Biochemist: The target is the UPF0178 protein DYE49_07520 from Treponema: MNETKIWVDADNCPQAVREVILNKAKSFGLKVTYAANRIIPFAFEDPLFTMHVCPETAGAADDYIVSQATEDDIVITKDIPLAQRLIDRKITVINDRGTVFDQKKIQYMMEERELSMQMAALGLKKGAGWSVFGKKELAAFSKTFCNILYQKGYKTPVL

Our starting minibinder is: GKEEAKEFARKLNVILDKMVANAKKYNIKVDIVLHKNKDTGEIVIKVDGDRGGEPKKAIVYEPTEDAPPLSEDNITKIIIIYYDN

Predicted structure:
Amino acid sequence: MNETKIWVDADNCPQAVREVILNKAKSFGLKVTYAANRIIPFAFEDPLFTMHVCPETAGAADDYIVSQATEDDIVITKDIPLAQRLIDRKITVINDRGTVFDQKKIQYMMEERELSMQMAALGLKKGAGWSVFGKKELAAFSKTFCNILYQKGYKTPVL
Amino acid sequence: GKEEAKEFARKLNVILDKMVANAKKYNIKVDIVLHKNKDTGEIVIKVDGDRGGEPKKAIVYEPTEDAPPLSEDNITKIIIIYYDN
């Protein structure tokens, strides 16, 4: 019955994703907290938005989020260890590409990584890492985020 | 040599089978694409649909009786498509 709050692991969250979060949160009157080891500016100000600056020590932002988030909340992060800790507590976790974490998805990702390492061993060359974040990824995040809010009862008013 | 190429193909097929099995186990739709770089000869593996996929590289791959079928242009592209039943 508690109102949903939104927690953002902001140190490596794309600006476009953060803007989607703020826009949706404002439209539903939801609190947003950025957690990071430095100030991450909001695209626009709102009394519901809070910047929490954490110490630069390893895991400080993660520890803060775990200490504050509840089962009614949504956490945005791509950090697998943080996602595992939150899922163990039944907290909704999504990444910047619209993946909803659950134990099955985490296990798939870990097993896929092991197989990818075996593939690399066959190829022997390590290429530069390749990561693409663009319009398709942002759209996928937006769809997932809106669907989760809808399922939690945050719906467009019917007129 | 031929024996080394056969061993590579056998190992590659085992890993590809495991990747397909892993995706089916977790009900994840994936496209697995092997693409030979025409300039370097390197083989890049891409697992489409897992959202976190990075290009994976493999050594130059020669067809053997144990390898997945390839086009007559050899190893420009292999697509393995998993369908959820």

How does it sit?

Structural biologist: Its first helix lies along a target helix, from Lys104 to Leu122, with binder Leu12, Ile15 and Met19 against target Met119. Residues numbered up to 85 are the binder's; higher ones are the target's. All structures and outcomes here are model predictions, untested by experiment.

Biochemist: What do Y26R and K57M do in the first round?

Structural biologist: Tyr26 rests against target Lys104, Gln107, Tyr108 and Glu111, hydrogen-bonding to the last; Lys57 has no stable partner. Predicted affinity decreases, and the binder cannot be placed reliably. Losing the ring's packing may be responsible. We keep the starting design.

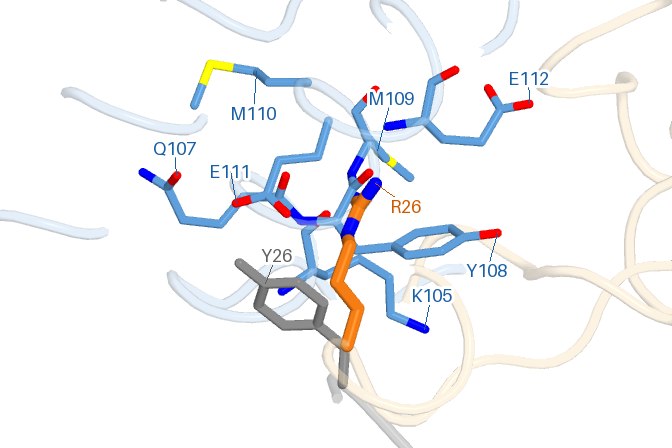
Y26R near target Gln107, Tyr108 and Glu111, with the old side chain gray, the new one orange and target residues blue. Here and below, any dashes link polar atoms that lie close in one sampled model; the discussion ignores those that don't recur across predictions.

Biochemist: And V47S with P55I?

Structural biologist: Strand residue Val47 grazes target Tyr108 and Glu112, while loop residue Pro55 makes no lasting contact. The prediction is essentially unchanged, so neither stays. Ser47 hydrogen-bonds to Glu112, perhaps only repaying the cost of shedding water.

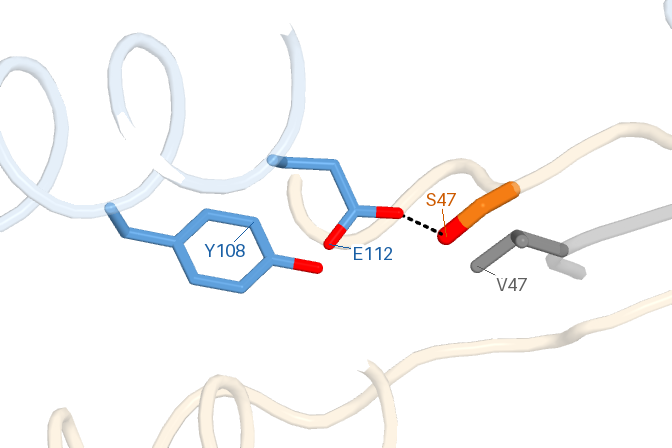
V47S beside target Tyr108 and Glu112.

Biochemist: Next come K57P and Y61F.

Structural biologist: Both lie in the third strand, neither engaging the target consistently. The variant is predicted to bind much more tightly and becomes the best design so far. The binder shifts: Phe61 nestles against target Ser116, Met119, Leu124 and Lys126, Pro57 meets Arg97, and Val60 pairs its backbone with Gly127. Dropping the hydroxyl plausibly eases the ring's burial, though either mutation could contribute.

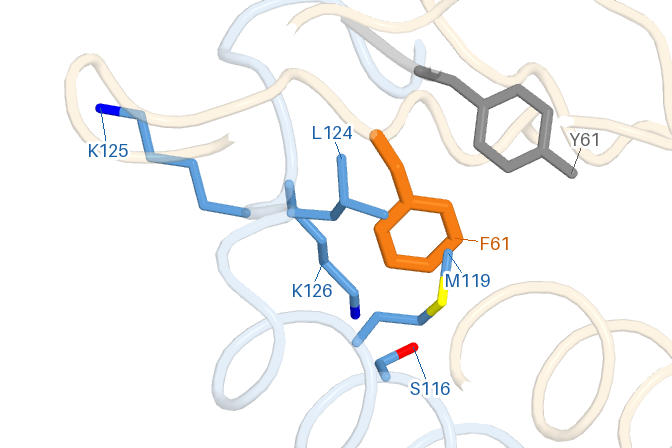
Y61F among target Ser116, Met119, Leu124 and Lys126.

Biochemist: What about E54D and I59M?

Structural biologist: Glu54, in a loop, brushes target Gly98; Ile59, in the third strand, touches Glu112 and Lys126. Predicted affinity holds level, and both are set aside. Asp54 meets Thr99, and Met59 keeps isoleucine's partners, suggesting either hydrophobic chain serves.

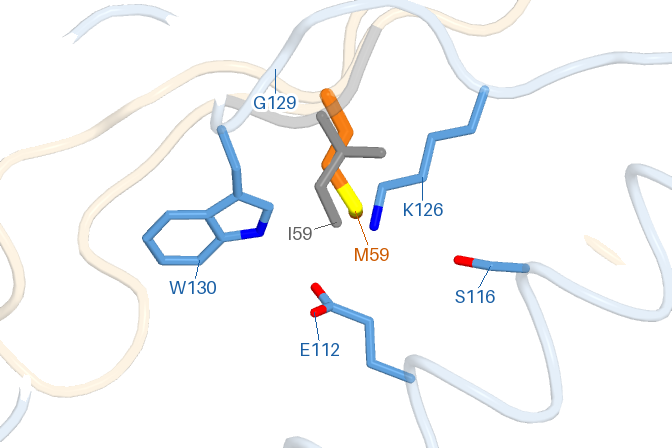
I59M near target Glu112 and Lys126.

Biochemist: How do K11R and E62D fare?

Structural biologist: Helix residue Lys11 leans on target Leu122; strand residue Glu62 touches Gly127 and shares a backbone hydrogen bond with Lys125. The pair comes out far behind in the prediction. Arg11 still reaches Leu122, but the binder moves, Asp62 disengages and Val60 loses its backbone bond. Aspartate favors strands less than glutamate does, which may loosen the pairing.

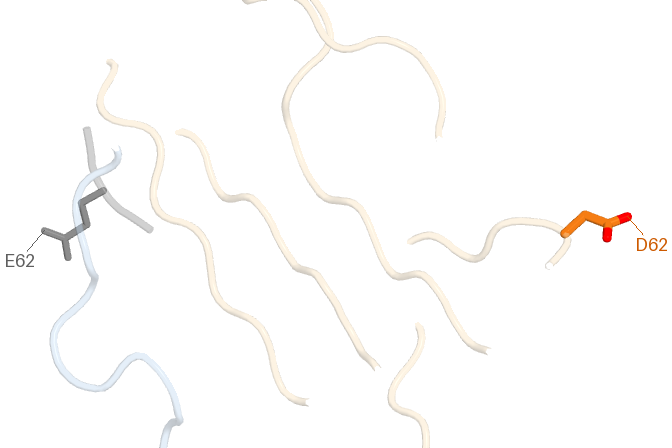
E62D on the binder's third strand.

Biochemist: Then I15M and M19W, both in the first helix?

Structural biologist: Ile15 contacts target Gln118, Met119 and Leu122; Met19 contacts Leu115 and Met119. This version is predicted to bind more weakly. Trp19 adds Glu112 and Ser116, but Met15 lets go of Leu122, and Lys18 of Leu115. The bulky ring may crowd the helices, or methionine may fit less snugly.

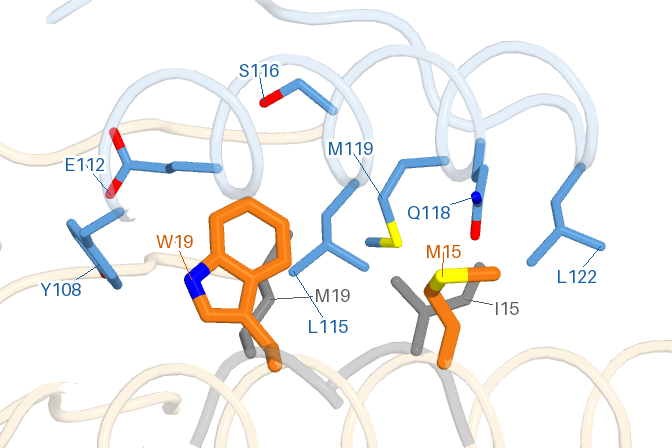
M19W and I15M facing target Leu115, Met119 and Leu122.

Biochemist: What happens with M19Y, N22H and P57K?

Structural biologist: Met19 lies on target Leu115 and Met119, Asn22 on Tyr108, and Pro57 on Arg97. Predicted affinity increases, making this the best design so far. Tyr19 hydrogen-bonds to Glu112 and the Ser116 backbone. His22 bonds to the Tyr108 backbone and also packs against Glu111, Glu112 and Leu115. The restored Lys57 forms a salt bridge with Glu112. Polar rings probably suit this partly greasy, partly acidic surface, but the three effects cannot be separated.

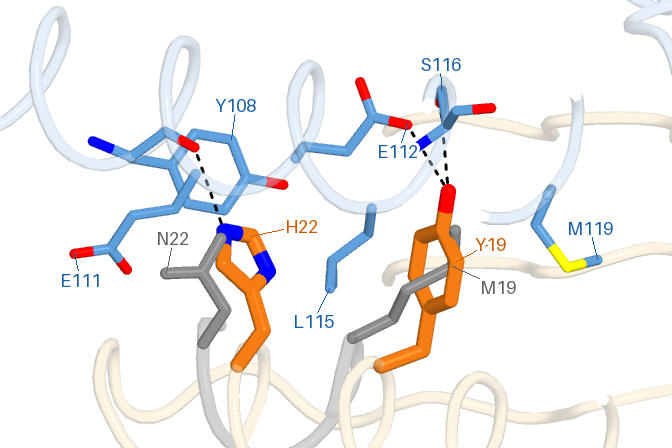
N22H and M19Y along target Tyr108, Glu112, Leu115 and Ser116.

Biochemist: And F8Q, K25W and I79M?

Structural biologist: In the first helix, Phe8 covers target Leu122 and Leu124, and Lys25 forms a salt bridge with Glu111; strand residue Ile79 skims Trp130. The trio falls behind in the prediction. The binder shifts, Gln8 bonds to the Leu122 backbone, and Trp25 and Met79 find no steady partners. One hydrogen bond probably cannot replace both hydrophobic cover and a charge pair.

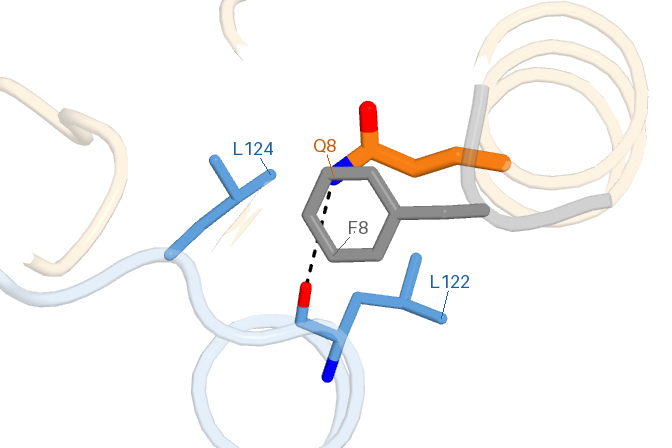
F8Q beside target Leu122 and Leu124.

Biochemist: What of K18F, K57R and A67N?

Structural biologist: Helix residue Lys18 touches target Leu115 and hydrogen-bonds to Gln118, Lys57 pairs with Glu112, and loop residue Ala67 sits against Gly123. Predicted affinity decreases sharply, and no dependable binding arrangement emerges. Phenylalanine cannot make lysine's hydrogen bond, but the cause remains unresolved.

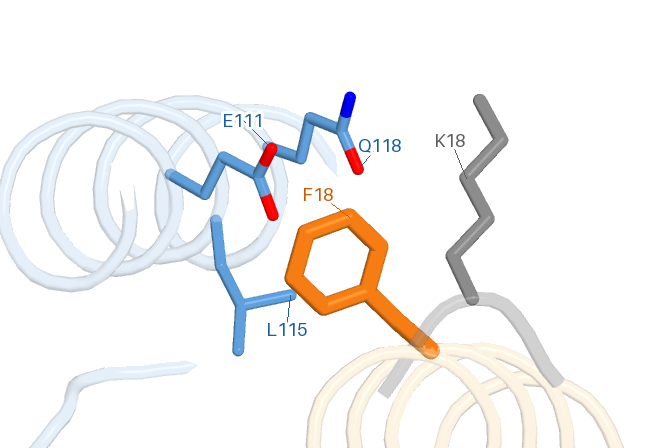
K18F near target Glu111, Leu115 and Gln118.

Biochemist: Suppose we take H22F with Y82F.

Structural biologist: His22 bonds to the target's Tyr108 backbone amid Glu111, Glu112 and Leu115; Tyr82, in the fourth strand, just reaches Tyr108 and Glu112. The prediction hardly moves, so neither is adopted. Phe22 keeps the packing without the hydrogen bond, suggesting the ring matters more.

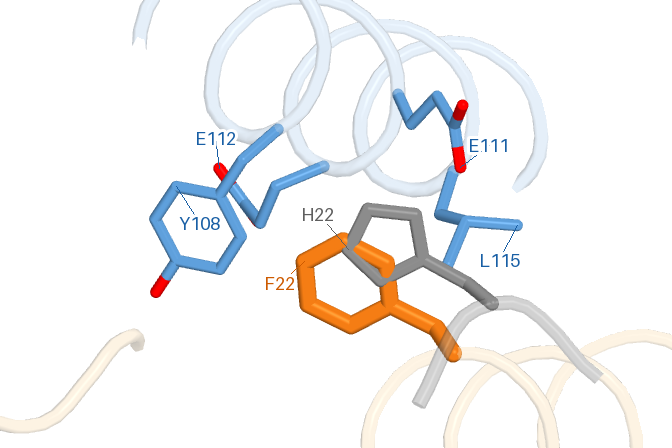
H22F against target Tyr108, Glu111, Glu112 and Leu115.

Biochemist: What about Y26P and I79Q?

Structural biologist: Tyr26 contacts target Lys104, Tyr108 and Glu111; Ile79 only skims Trp130. This variant probably comes out behind, though the prediction is uncertain. Gln79 remains marginal, Pro26 loses tyrosine's contacts, and Lys18 releases Leu115 and Gln118. Proline lacks the ring's reach and may distort the helix end.

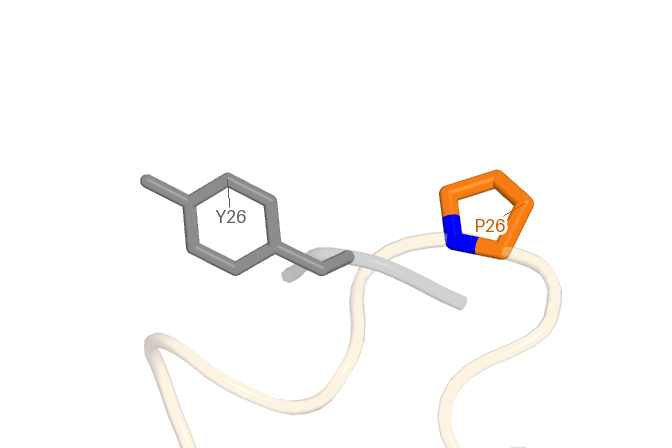
Y26P in the binder's first helix.

Biochemist: And F61E with Y82D?

Structural biologist: Phe61 sits among target Ser116, Met119, Leu124 and Lys126; Tyr82 lightly touches Tyr108 and Glu112. The design is predicted to bind far more weakly, with no trustworthy placement. Burying a charge beside Met119 and Leu124 is likely costly, and Asp82 might also repel Glu112.

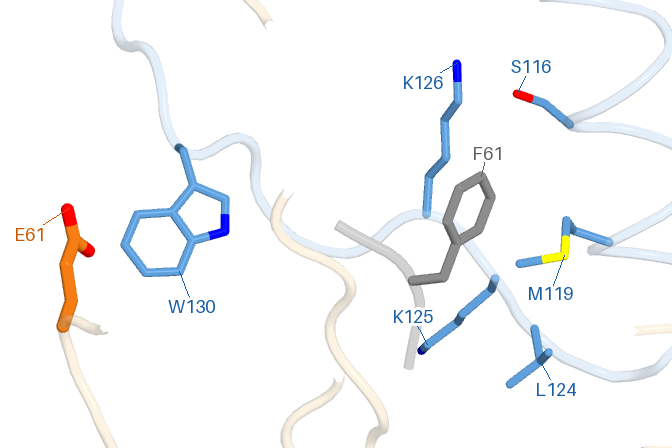
F61E amid target Ser116, Met119, Leu124 and Lys126.

Biochemist: How does H22F do alongside P63L?

Structural biologist: His22 has its backbone bond and packing around target Tyr108; Pro63, in the third strand, rests on Leu124. Predicted affinity drops steeply. Both replacements keep their packing partners, so the contacts explain little. Since H22F was tolerated earlier, suspicion falls on P63L, perhaps through losing proline's rigidity.

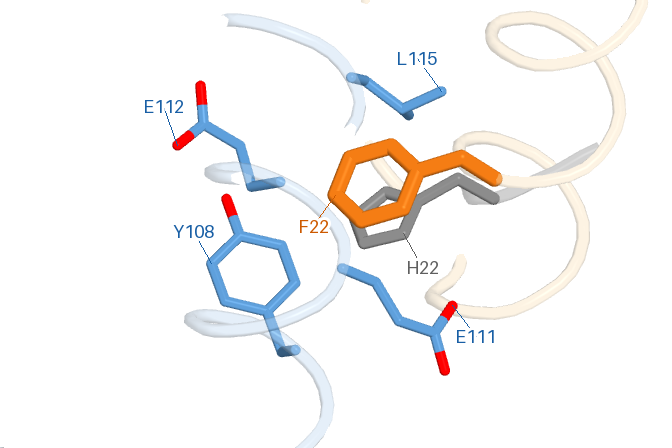
H22F with target Tyr108, Glu111, Glu112 and Leu115.

Biochemist: What do E42P and V60F do?

Structural biologist: Loop residue Glu42 now has no steady partner; Val60 pairs its backbone with target Gly127. The variant comes out ahead in the prediction and becomes the best design so far. Phe60 keeps that bond and adds packing against Gly129 and Trp130, where glycine likely leaves room for a ring. Pro42 stays off the target but could help by stiffening its loop.

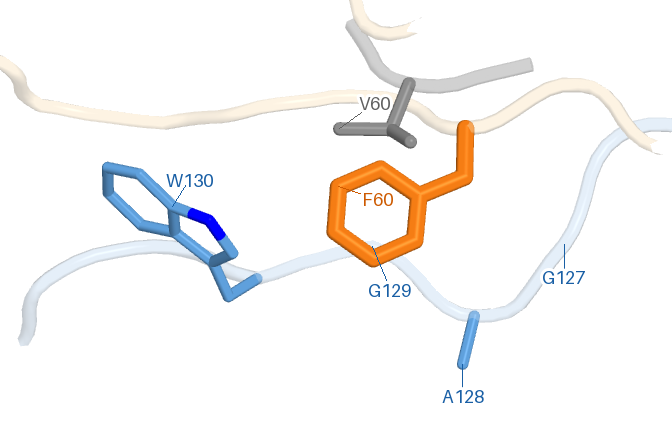
V60F beside target Gly127, Gly129 and Trp130.

Biochemist: And Y26E with I59K?

Structural biologist: Tyr26 touches target Lys104 and Tyr108 and hydrogen-bonds to Glu111; Ile59 lies against Lys126. Much weaker binding is predicted. Glu26 retains only Tyr108, and Lys59 trades its packing for a salt bridge with Glu112. Like charges may be to blame, with Glu26 near Glu111 and Lys59 near Lys126.

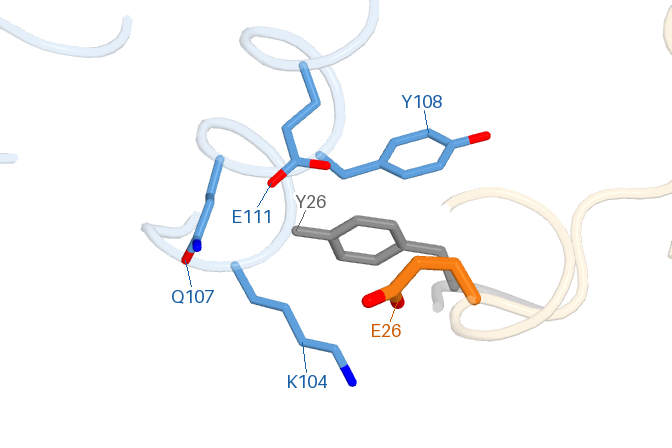
Y26E near target Lys104, Tyr108 and Glu111.

Biochemist: Which design is best overall?

Structural biologist: The one carrying M19Y, N22H, E42P, V60F and Y61F, predicted to bind far more tightly than the start, with a confidently modelled interface: GKEEAKEFARKLNVILDKYVAHAKKYNIKVDIVLHKNKDTGPIVIKVDGDRGGEPKKAIFFEPTEDAPPLSEDNITKIIIIYYDN

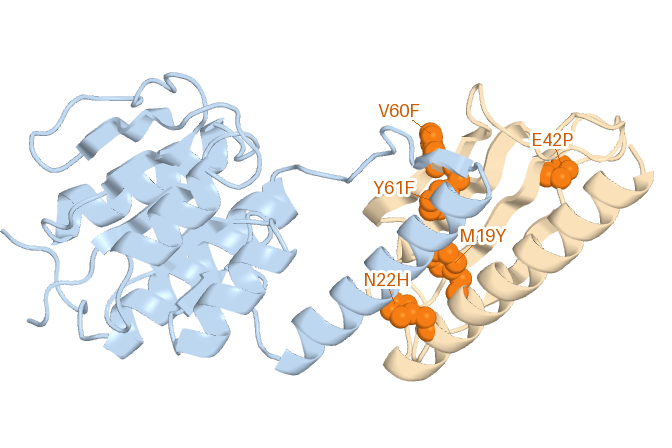
The final complex, with the target pale blue, the binder pale orange and side chains that differ from the start as orange spheres.

Biochemist: So what does this target want from a binder?

Structural biologist: The predictions favor a helix and a strand working together. On the helix, hydrophobic Phe8, Leu12 and Ile15 cover the target's Met119, Leu122 and Leu124. Tyr19, a ring at 22 and Tyr26 follow the surface from Leu115 toward Tyr108, while Lys18 and Lys25 supply partners for target Gln118 and Glu111.

The strand and adjoining loop, binder positions 56 to 64, make backbone hydrogen bonds along target Gly123 to Val132. Here the predictions favor a hydrophobic residue at 59, phenylalanines at 60 and 61, glutamate at 62 and proline at 63.

Although the mutations were made in groups, the results argue against replacing Tyr26, putting a charge at 61 or disturbing the strand pairing. They also caution against trading hydrophobic packing for a lone hydrogen bond or salt bridge.